Mutating an antibody against a helical site on a viral metagenome protein

A tyrosine, set among charged and oily side chains, marks a helical site on the target, a nucleotide modification associated domain-containing protein from a viral metagenome. The binder is an antibody Fv, with its heavy chain (HC) and light chain (LC) each numbered sequentially. Every structure, and every gain, loss or tie, is a computed estimate rather than a measurement.

Target sequence: MNRVEQMKIVQTSALELFAKKNADYGDAFAKFGVIGVLMRIEDKIQRSLSITKNGVTLVNDEGIRDTLLDLHNYAAMALMLLDETTPVSETMIR

Starting antibody: VH: EVQLQQSGAELVRPGASVKLSCTASGFSSNNRYTHWVKQRPEQGLEWIGRINTVYDYTEYDPSFQGKATITADTSSNTAYLELSSLTSEDTAVYYCTRGSDGLFYYFAYWGQGTSVTVSS VL: DIQMTQSPASLSASVGETVTITCRASGNLYDEVAWYQQKQGKSPQLLVYNADNLADGVPSRFSGSGSGTQYSLKINSLQPEDFGSYYCQHGSDFPPYTFGGGTKLEVK

The predicted pose of the binder on its target:
Amino acid sequence: MNRVEQMKIVQTSALELFAKKNADYGDAFAKFGVIGVLMRIEDKIQRSLSITKNGVTLVNDEGIRDTLLDLHNYAAMALMLLDETTPVSETMIR
Amino acid sequence: EVQLQQSGAELVRPGASVKLSCTASGFSSNNRYTHWVKQRPEQGLEWIGRINTVYDYTEYDPSFQGKATITADTSSNTAYLELSSLTSEDTAVYYCTRGSDGLFYYFAYWGQGTSVTVSS
Amino acid sequence: DIQMTQSPASLSASVGETVTITCRASGNLYDEVAWYQQKQGKSPQLLVYNADNLADGVPSRFSGSGSGTQYSLKINSLQPEDFGSYYCQHGSDFPPYTFGGGTKLEVK
């Protein structure tokens, strides 16, 4: 399986999770803006990593996949908020 | 040896303000959020808000907007909760809390609580 | 908004009994549930996180379970130090971090 097909499979899983959570929680992420979403992205990165004096390792639990799917979706949600609040017509000229 | 040490009990008049403190020690740099929780005797636990002390970024429950102000002083590892325009509904024990590393939404560490009594 | 309904509000039991406390939610919690114990005059203490993970130092007679919209805390063989109040909490990525109304566990 090539990397484009792997990406499609991951994105399908992420979309399914997003759709379920959006039905349950609505637009809760929008209340906090892009910065609030970025704070959650940082939280999810810290959730995924164990940092010790011996270095950085991946957190060894069964929830790691769900944490990474949330990370994927939060980046997409930040883009949704950017597109709604800061149209970038001048950026397109550059 | 993590510890959250809160300031002492407050007896205050209606309409006044009060500022409570919470000093953290022994936490890793990854543990960046201090939360505040209110407990009235008959109402259980209510989350007030939190501060990310690295970015000085705050979030509040909407019901506490205008009532509560959360600040921090990173040089002293101290977070503050200021309550304004006090009424009898503000009489409660106020806790500061922190999660474990990577578990920021669950309150693993609690201060001893600060009792605020609003009385004329 | 997800609403949390904790039951029962109060419970009488004897040392050695097994009790179960339940939290129900208006929508799926995705196992993001914690349980707390609060003894009279003391701060709350975390017992369970992520629905079924015991916090450090919590005796194995405590267990959490559930999925979807219903979660439970079970206390096997009650000890004298287990009497007090218990709270469930939904730990969402986006606040508010909603607590259940609590269960007061009293000696019979």

Residues labelled HC or LC belong to the antibody, and all others to the target. Each mutant is compared with the parent, the best design so far.

1. Do HC Gly102→Ser, HC Phe104→Tyr and LC Phe94→Leu leave predicted binding better or worse? Result: Neither; it looks about equal. LC Leu94 keeps Tyr74 but trades Phe29, Phe32 and Arg40 for Tyr25. HC Tyr104 adds packing on Arg47, while HC Ser102 has no steady contact. Gains and losses may cancel, and the parent stays.

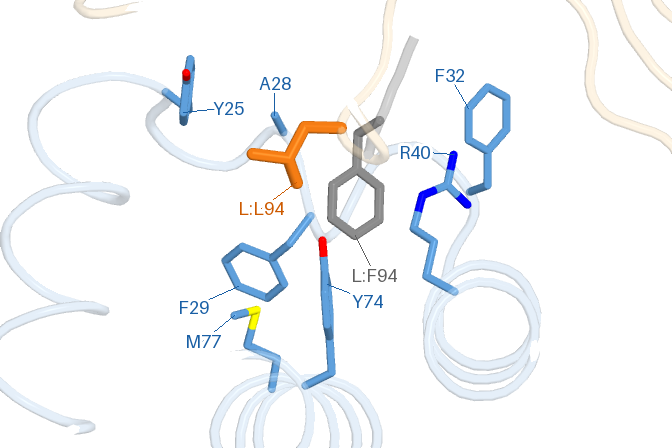
LC Phe94→Leu near Tyr25, Phe29, Phe32 and Tyr74, with the old side chain gray, the new one orange and target residues blue. Only one of the repeated predictions is pictured each time, with dashes for its possible hydrogen bonds; the discussion ignores those that don't recur across predictions.

2. Is the mutant with HC Tyr33→Asn, HC Tyr55→Phe and LC Asp93→Gln predicted to bind more strongly? Result: No, it appears weaker and is dropped. HC Asn33 only grazes Asp43, and HC Phe55 lacks the hydroxyl that bonded to Glu42. LC Gln93 loses the salt bridge to Lys44 and the hydrogen bond to Tyr74. These polar losses probably matter, though their shares cannot be separated.

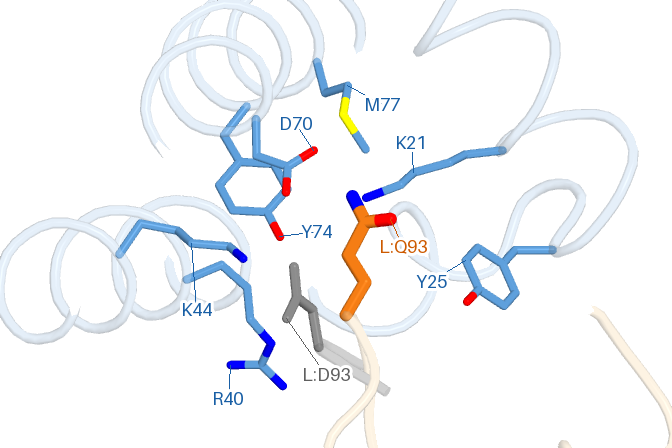
LC Asp93→Gln near Arg40, Lys44 and Tyr74.

3. Do HC Tyr55→Asn, LC Asp93→Val and LC Pro95→Gly make a poorer predicted binder? Result: Yes, far poorer, and the parent stays. The mutant has no reliable modelled placement, so its contacts are unknown. It gives up a ring lying on Met39 and Glu42, an acid paired with Lys44 and a proline resting on Phe32. Glycine may also loosen the loop.

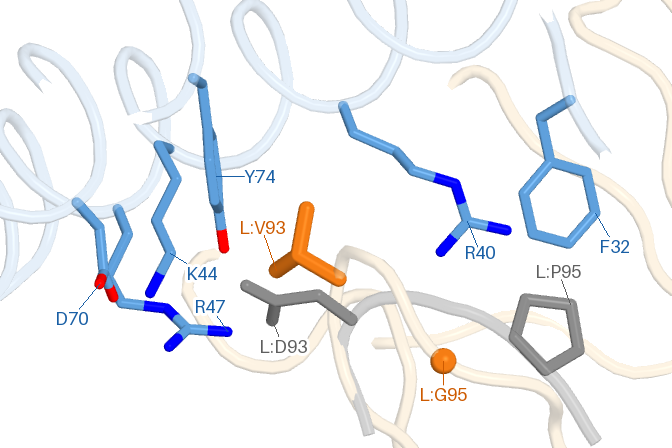
LC Asp93→Val and LC Pro95→Gly, with Phe32, Arg40, Lys44 and Tyr74.

4. Is HC Tyr33→Val tolerated without loss of predicted affinity? Result: Yes, affinity is about unchanged, and the parent stays. The short valine gives up both packing and a hydrogen bond with Asp43. New links from LC Glu32 to Lys21 and LC Tyr97 to Arg40 may compensate, but the tyrosine seems dispensable.

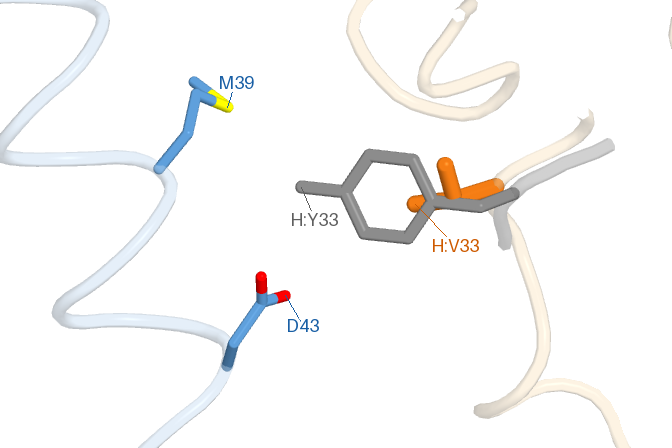
HC Tyr33→Val near Met39 and Asp43.

5. Does HC Tyr33→Arg leave modelled binding better or worse? Result: Neither, so it is not kept. Arginine replaces the hydrogen bond to Asp43 with salt bridges to Glu42 and Asp43. Neighbouring HC Arg32 loses its own bridge to Glu42, so one arginine may partly be taking over the other's job.

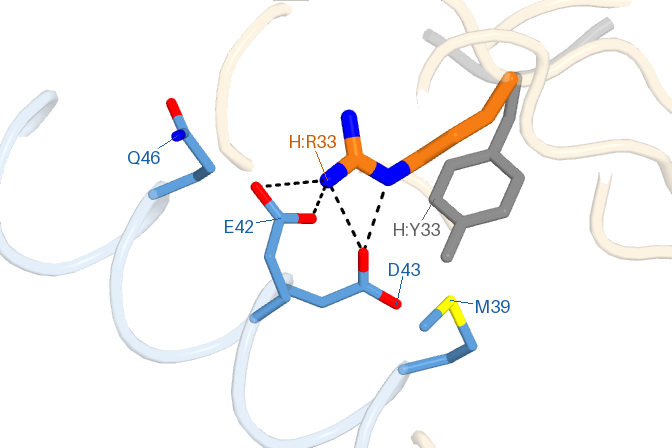
HC Tyr33→Arg beside Glu42 and Asp43.

6. Are HC Tyr57→Trp, HC Phe104→His and LC Asp93→Trp predicted to strengthen binding? Result: No, it appears weaker, and they are dropped. HC Trp57 adds Leu38 to its packing, and HC His104 hydrogen-bonds to Asp43. LC Trp93 spreads over Phe18, Lys21, Tyr25, Tyr74 and Met77 but cannot pair with Lys44. The extra bulk may not repay that lost salt bridge, though no single mutation can be blamed.

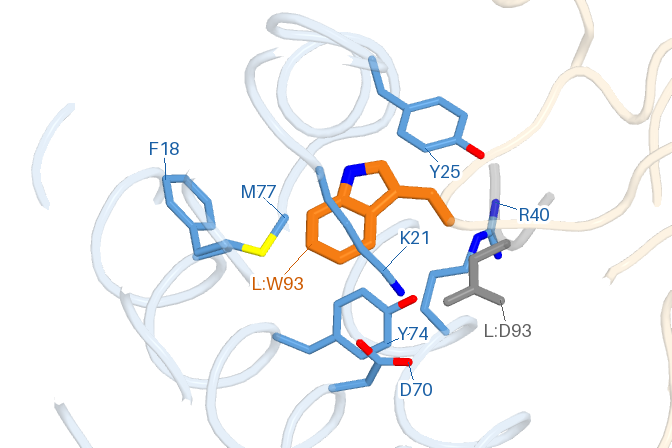
LC Asp93→Trp among Phe18, Lys21, Tyr25, Tyr74 and Met77.

7. Is the HC Leu103→Ile, HC Tyr105→Arg mutant expected to be a poorer binder? Result: No, an equivalent one, and the parent stays. Both old residues only skim the target, and HC Ile103 makes no lasting contact. HC Arg105 gains a salt bridge to Asp43 but sits near Lys44, so attraction and repulsion may balance.

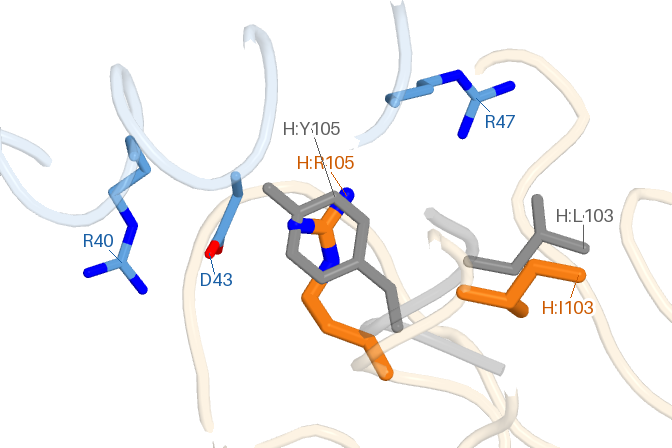
HC Tyr105→Arg and HC Leu103→Ile, with Arg40, Asp43 and Arg47.

8. Is HC Ser100→Ile tolerated without loss of computed affinity? Result: Yes, with affinity about the same, and the parent stays. Neither residue holds a contact with the target, so the larger, oilier side chain probably has nothing there to grip.

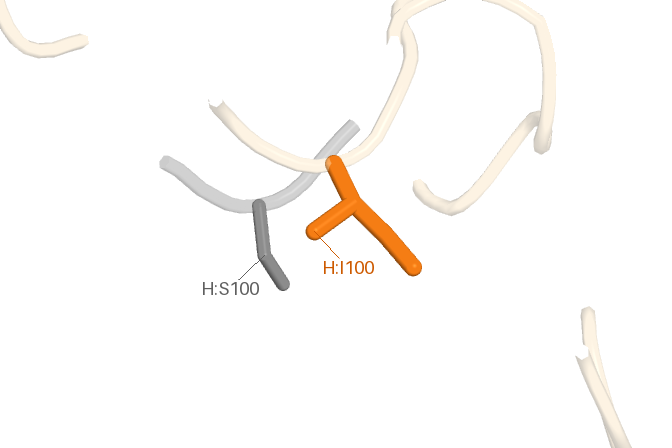
HC Ser100→Ile, with no target residue near enough to draw.

9. Does HC Phe104→His leave predicted binding better or worse? Result: Neither, and it is not kept. Histidine still lies against Asp43 but lets go of Gln46. This polar stretch of the target apparently has no special need for a hydrophobic ring.

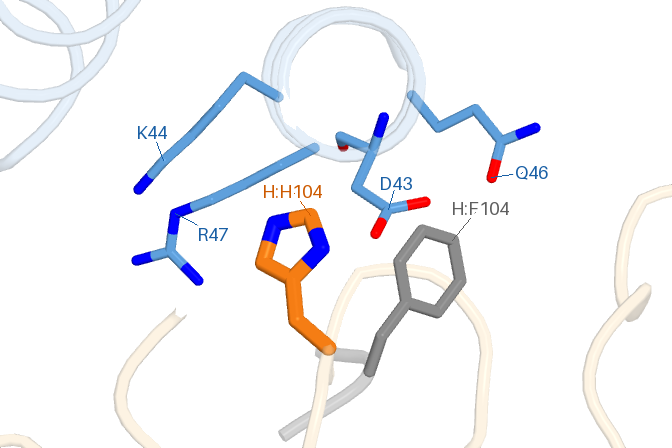
HC Phe104→His near Asp43, Gln46 and Arg47.

10. Is the HC Tyr33→Trp, HC Phe104→Glu mutant predicted to bind more strongly? Result: Yes, and it becomes the parent. HC Trp33 preserves the hydrogen bond to Asp43 and extends onto Met39, whose flexible, oily side chain suits a broad ring. HC Glu104 loses Gln46 and lies against the like-charged Asp43, which hardly explains a gain. The credit belongs to the pair.

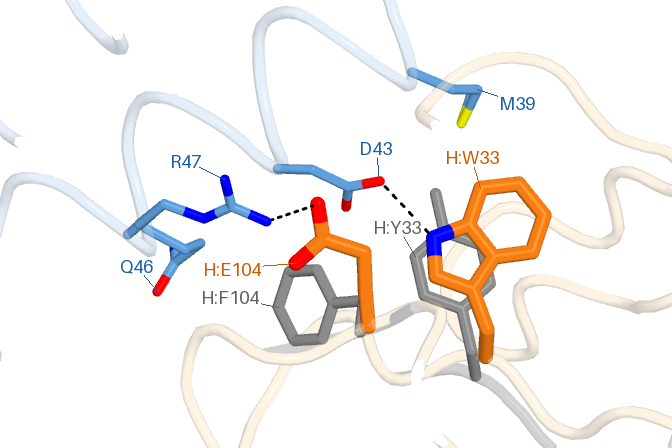
HC Tyr33→Trp and HC Phe104→Glu, with Met39, Asp43, Gln46 and Arg47.

11. Do HC Leu103→Asp, HC Tyr105→Arg and LC Gly27→Pro make a poorer predicted binder? Result: No, a better one, and all three are carried forward. HC Asp103 and HC Arg105 now pack on Arg47, which their predecessors at most brushed, although the two arginines share a charge. LC Pro27 settles on Asp24 and Tyr25, where glycine had no steady contact, and may stiffen its loop. Either patch could contribute.

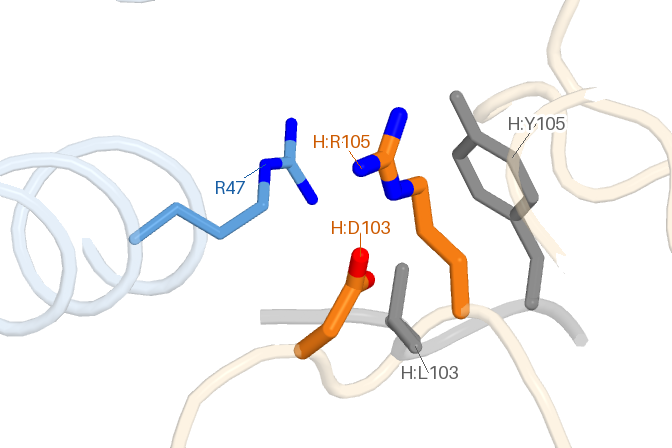
HC Tyr105→Arg and HC Leu103→Asp beside Arg47.

12. Is LC Leu29→Ile tolerated without loss of predicted affinity? Result: Yes, affinity holds about level, and the parent stays. Both isomers only graze Tyr25, so moving the side chain's branch probably changes little at the interface.

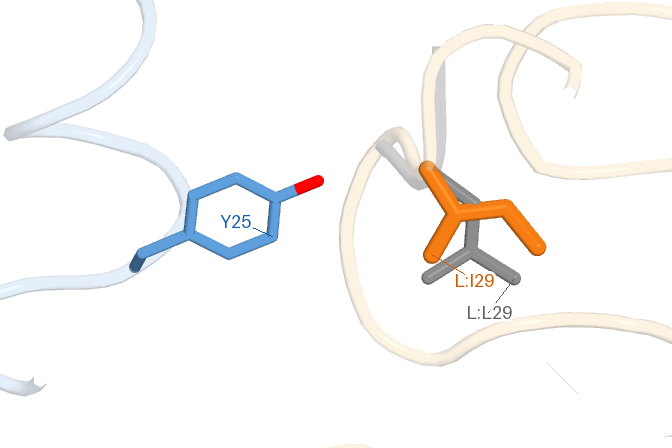
LC Leu29→Ile near Tyr25.

13. Does HC Arg105→Lys leave modelled binding better or worse? Result: Neither, so arginine stays. Lysine stops packing on Arg47 and lies near Lys44 instead. The salt bridge to Arg47 passes from HC Glu104 to HC Asp103, suggesting that either acid can serve as its partner.

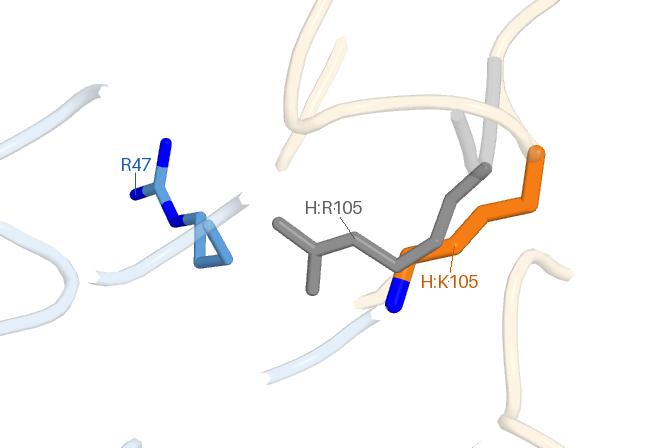
HC Arg105→Lys near Arg47.

14. Is the HC Gly102→Ser mutant predicted to bind more strongly? Result: Yes, and it becomes the parent. Serine, like glycine, only brushes Arg47. Elsewhere LC Tyr30 gains packing on Lys20, while HC Arg32 loses its bridge to Glu42. These contacts do not clearly explain the gain. Mutant 1 included this serine without improving, so the benefit may depend on the surrounding residues.

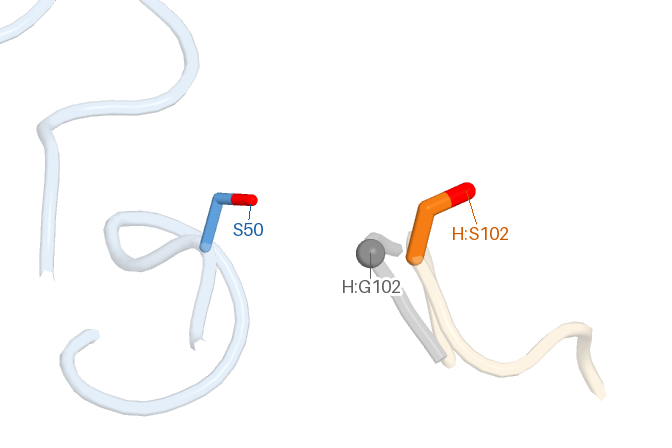
HC Gly102→Ser, with the target's Ser50.

15. Is the HC Arg105→Tyr mutant a poorer predicted binder? Result: Yes, and arginine stays. The restored tyrosine packs on and hydrogen-bonds to Asp43, but both this position and HC Asp103 lose their packing on Arg47. Since lysine was tolerated, and arginine brought no gain in mutant 7, a positive charge may help specifically beside the loop's new acids.

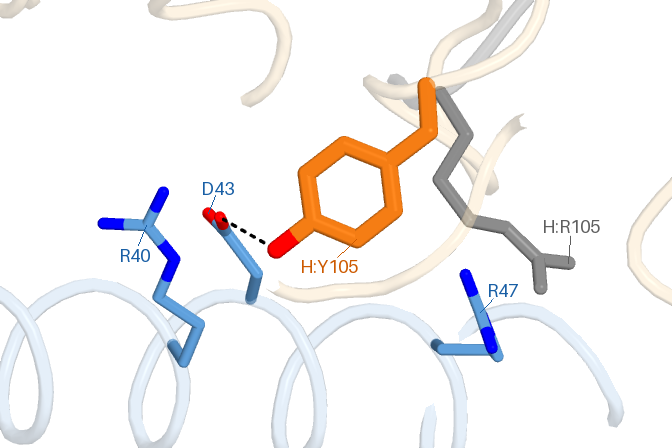
HC Arg105→Tyr near Arg40, Asp43 and Arg47.

The best design overall is mutant 14, which carries HC Trp33, HC Ser102, HC Asp103, HC Glu104, HC Arg105 and LC Pro27. It is predicted to bind far better than the starting antibody, with a confidently modelled interface.

Final antibody: VH: EVQLQQSGAELVRPGASVKLSCTASGFSSNNRWTHWVKQRPEQGLEWIGRINTVYDYTEYDPSFQGKATITADTSSNTAYLELSSLTSEDTAVYYCTRGSDSDERYFAYWGQGTSVTVSS VL: DIQMTQSPASLSASVGETVTITCRASPNLYDEVAWYQQKQGKSPQLLVYNADNLADGVPSRFSGSGSGTQYSLKINSLQPEDFGSYYCQHGSDFPPYTFGGGTKLEVK

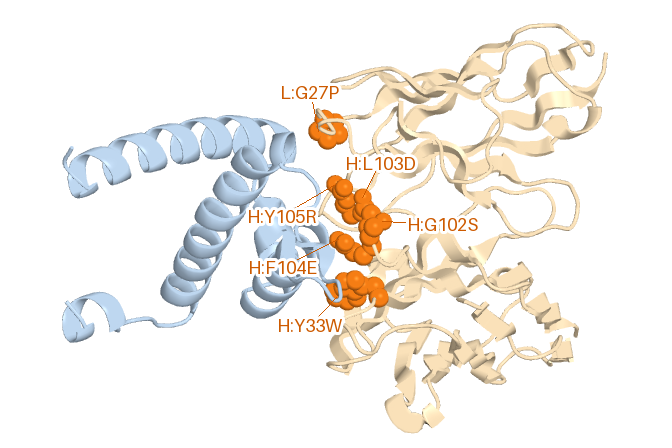
The final complex, with the target pale blue, the antibody pale orange and the mutated side chains as orange spheres.

What does this target want from a binder? The predictions favor rings on its hydrophobic surfaces: HC Trp33, HC Tyr55 and HC Tyr57 around Met39, LC Pro27 and LC Tyr30 against Tyr25, and LC Phe94 and LC Pro95 on Phe32. Rings that also donate hydrogen bonds suit the nearby acids, as with HC Trp33 at Asp43, HC Tyr55 at Glu42 and LC Tyr30 at Asp24, although position 33 tolerates other side chains.

The favored design meets the target's basic residues with acids: LC Asp93 at Lys44, HC Glu59 at Arg40, and HC Asp103 and HC Glu104 at Arg47. Beside that last pair, the predictions prefer serine at HC 102 and arginine or lysine over tyrosine at HC 105.

They argue against replacing LC Asp93 or HC Tyr55, since every mutant that does so fares worse, though always with other mutations present. Hydrophobic swaps at the margins, such as HC 100 and LC 29, bring no predicted gain.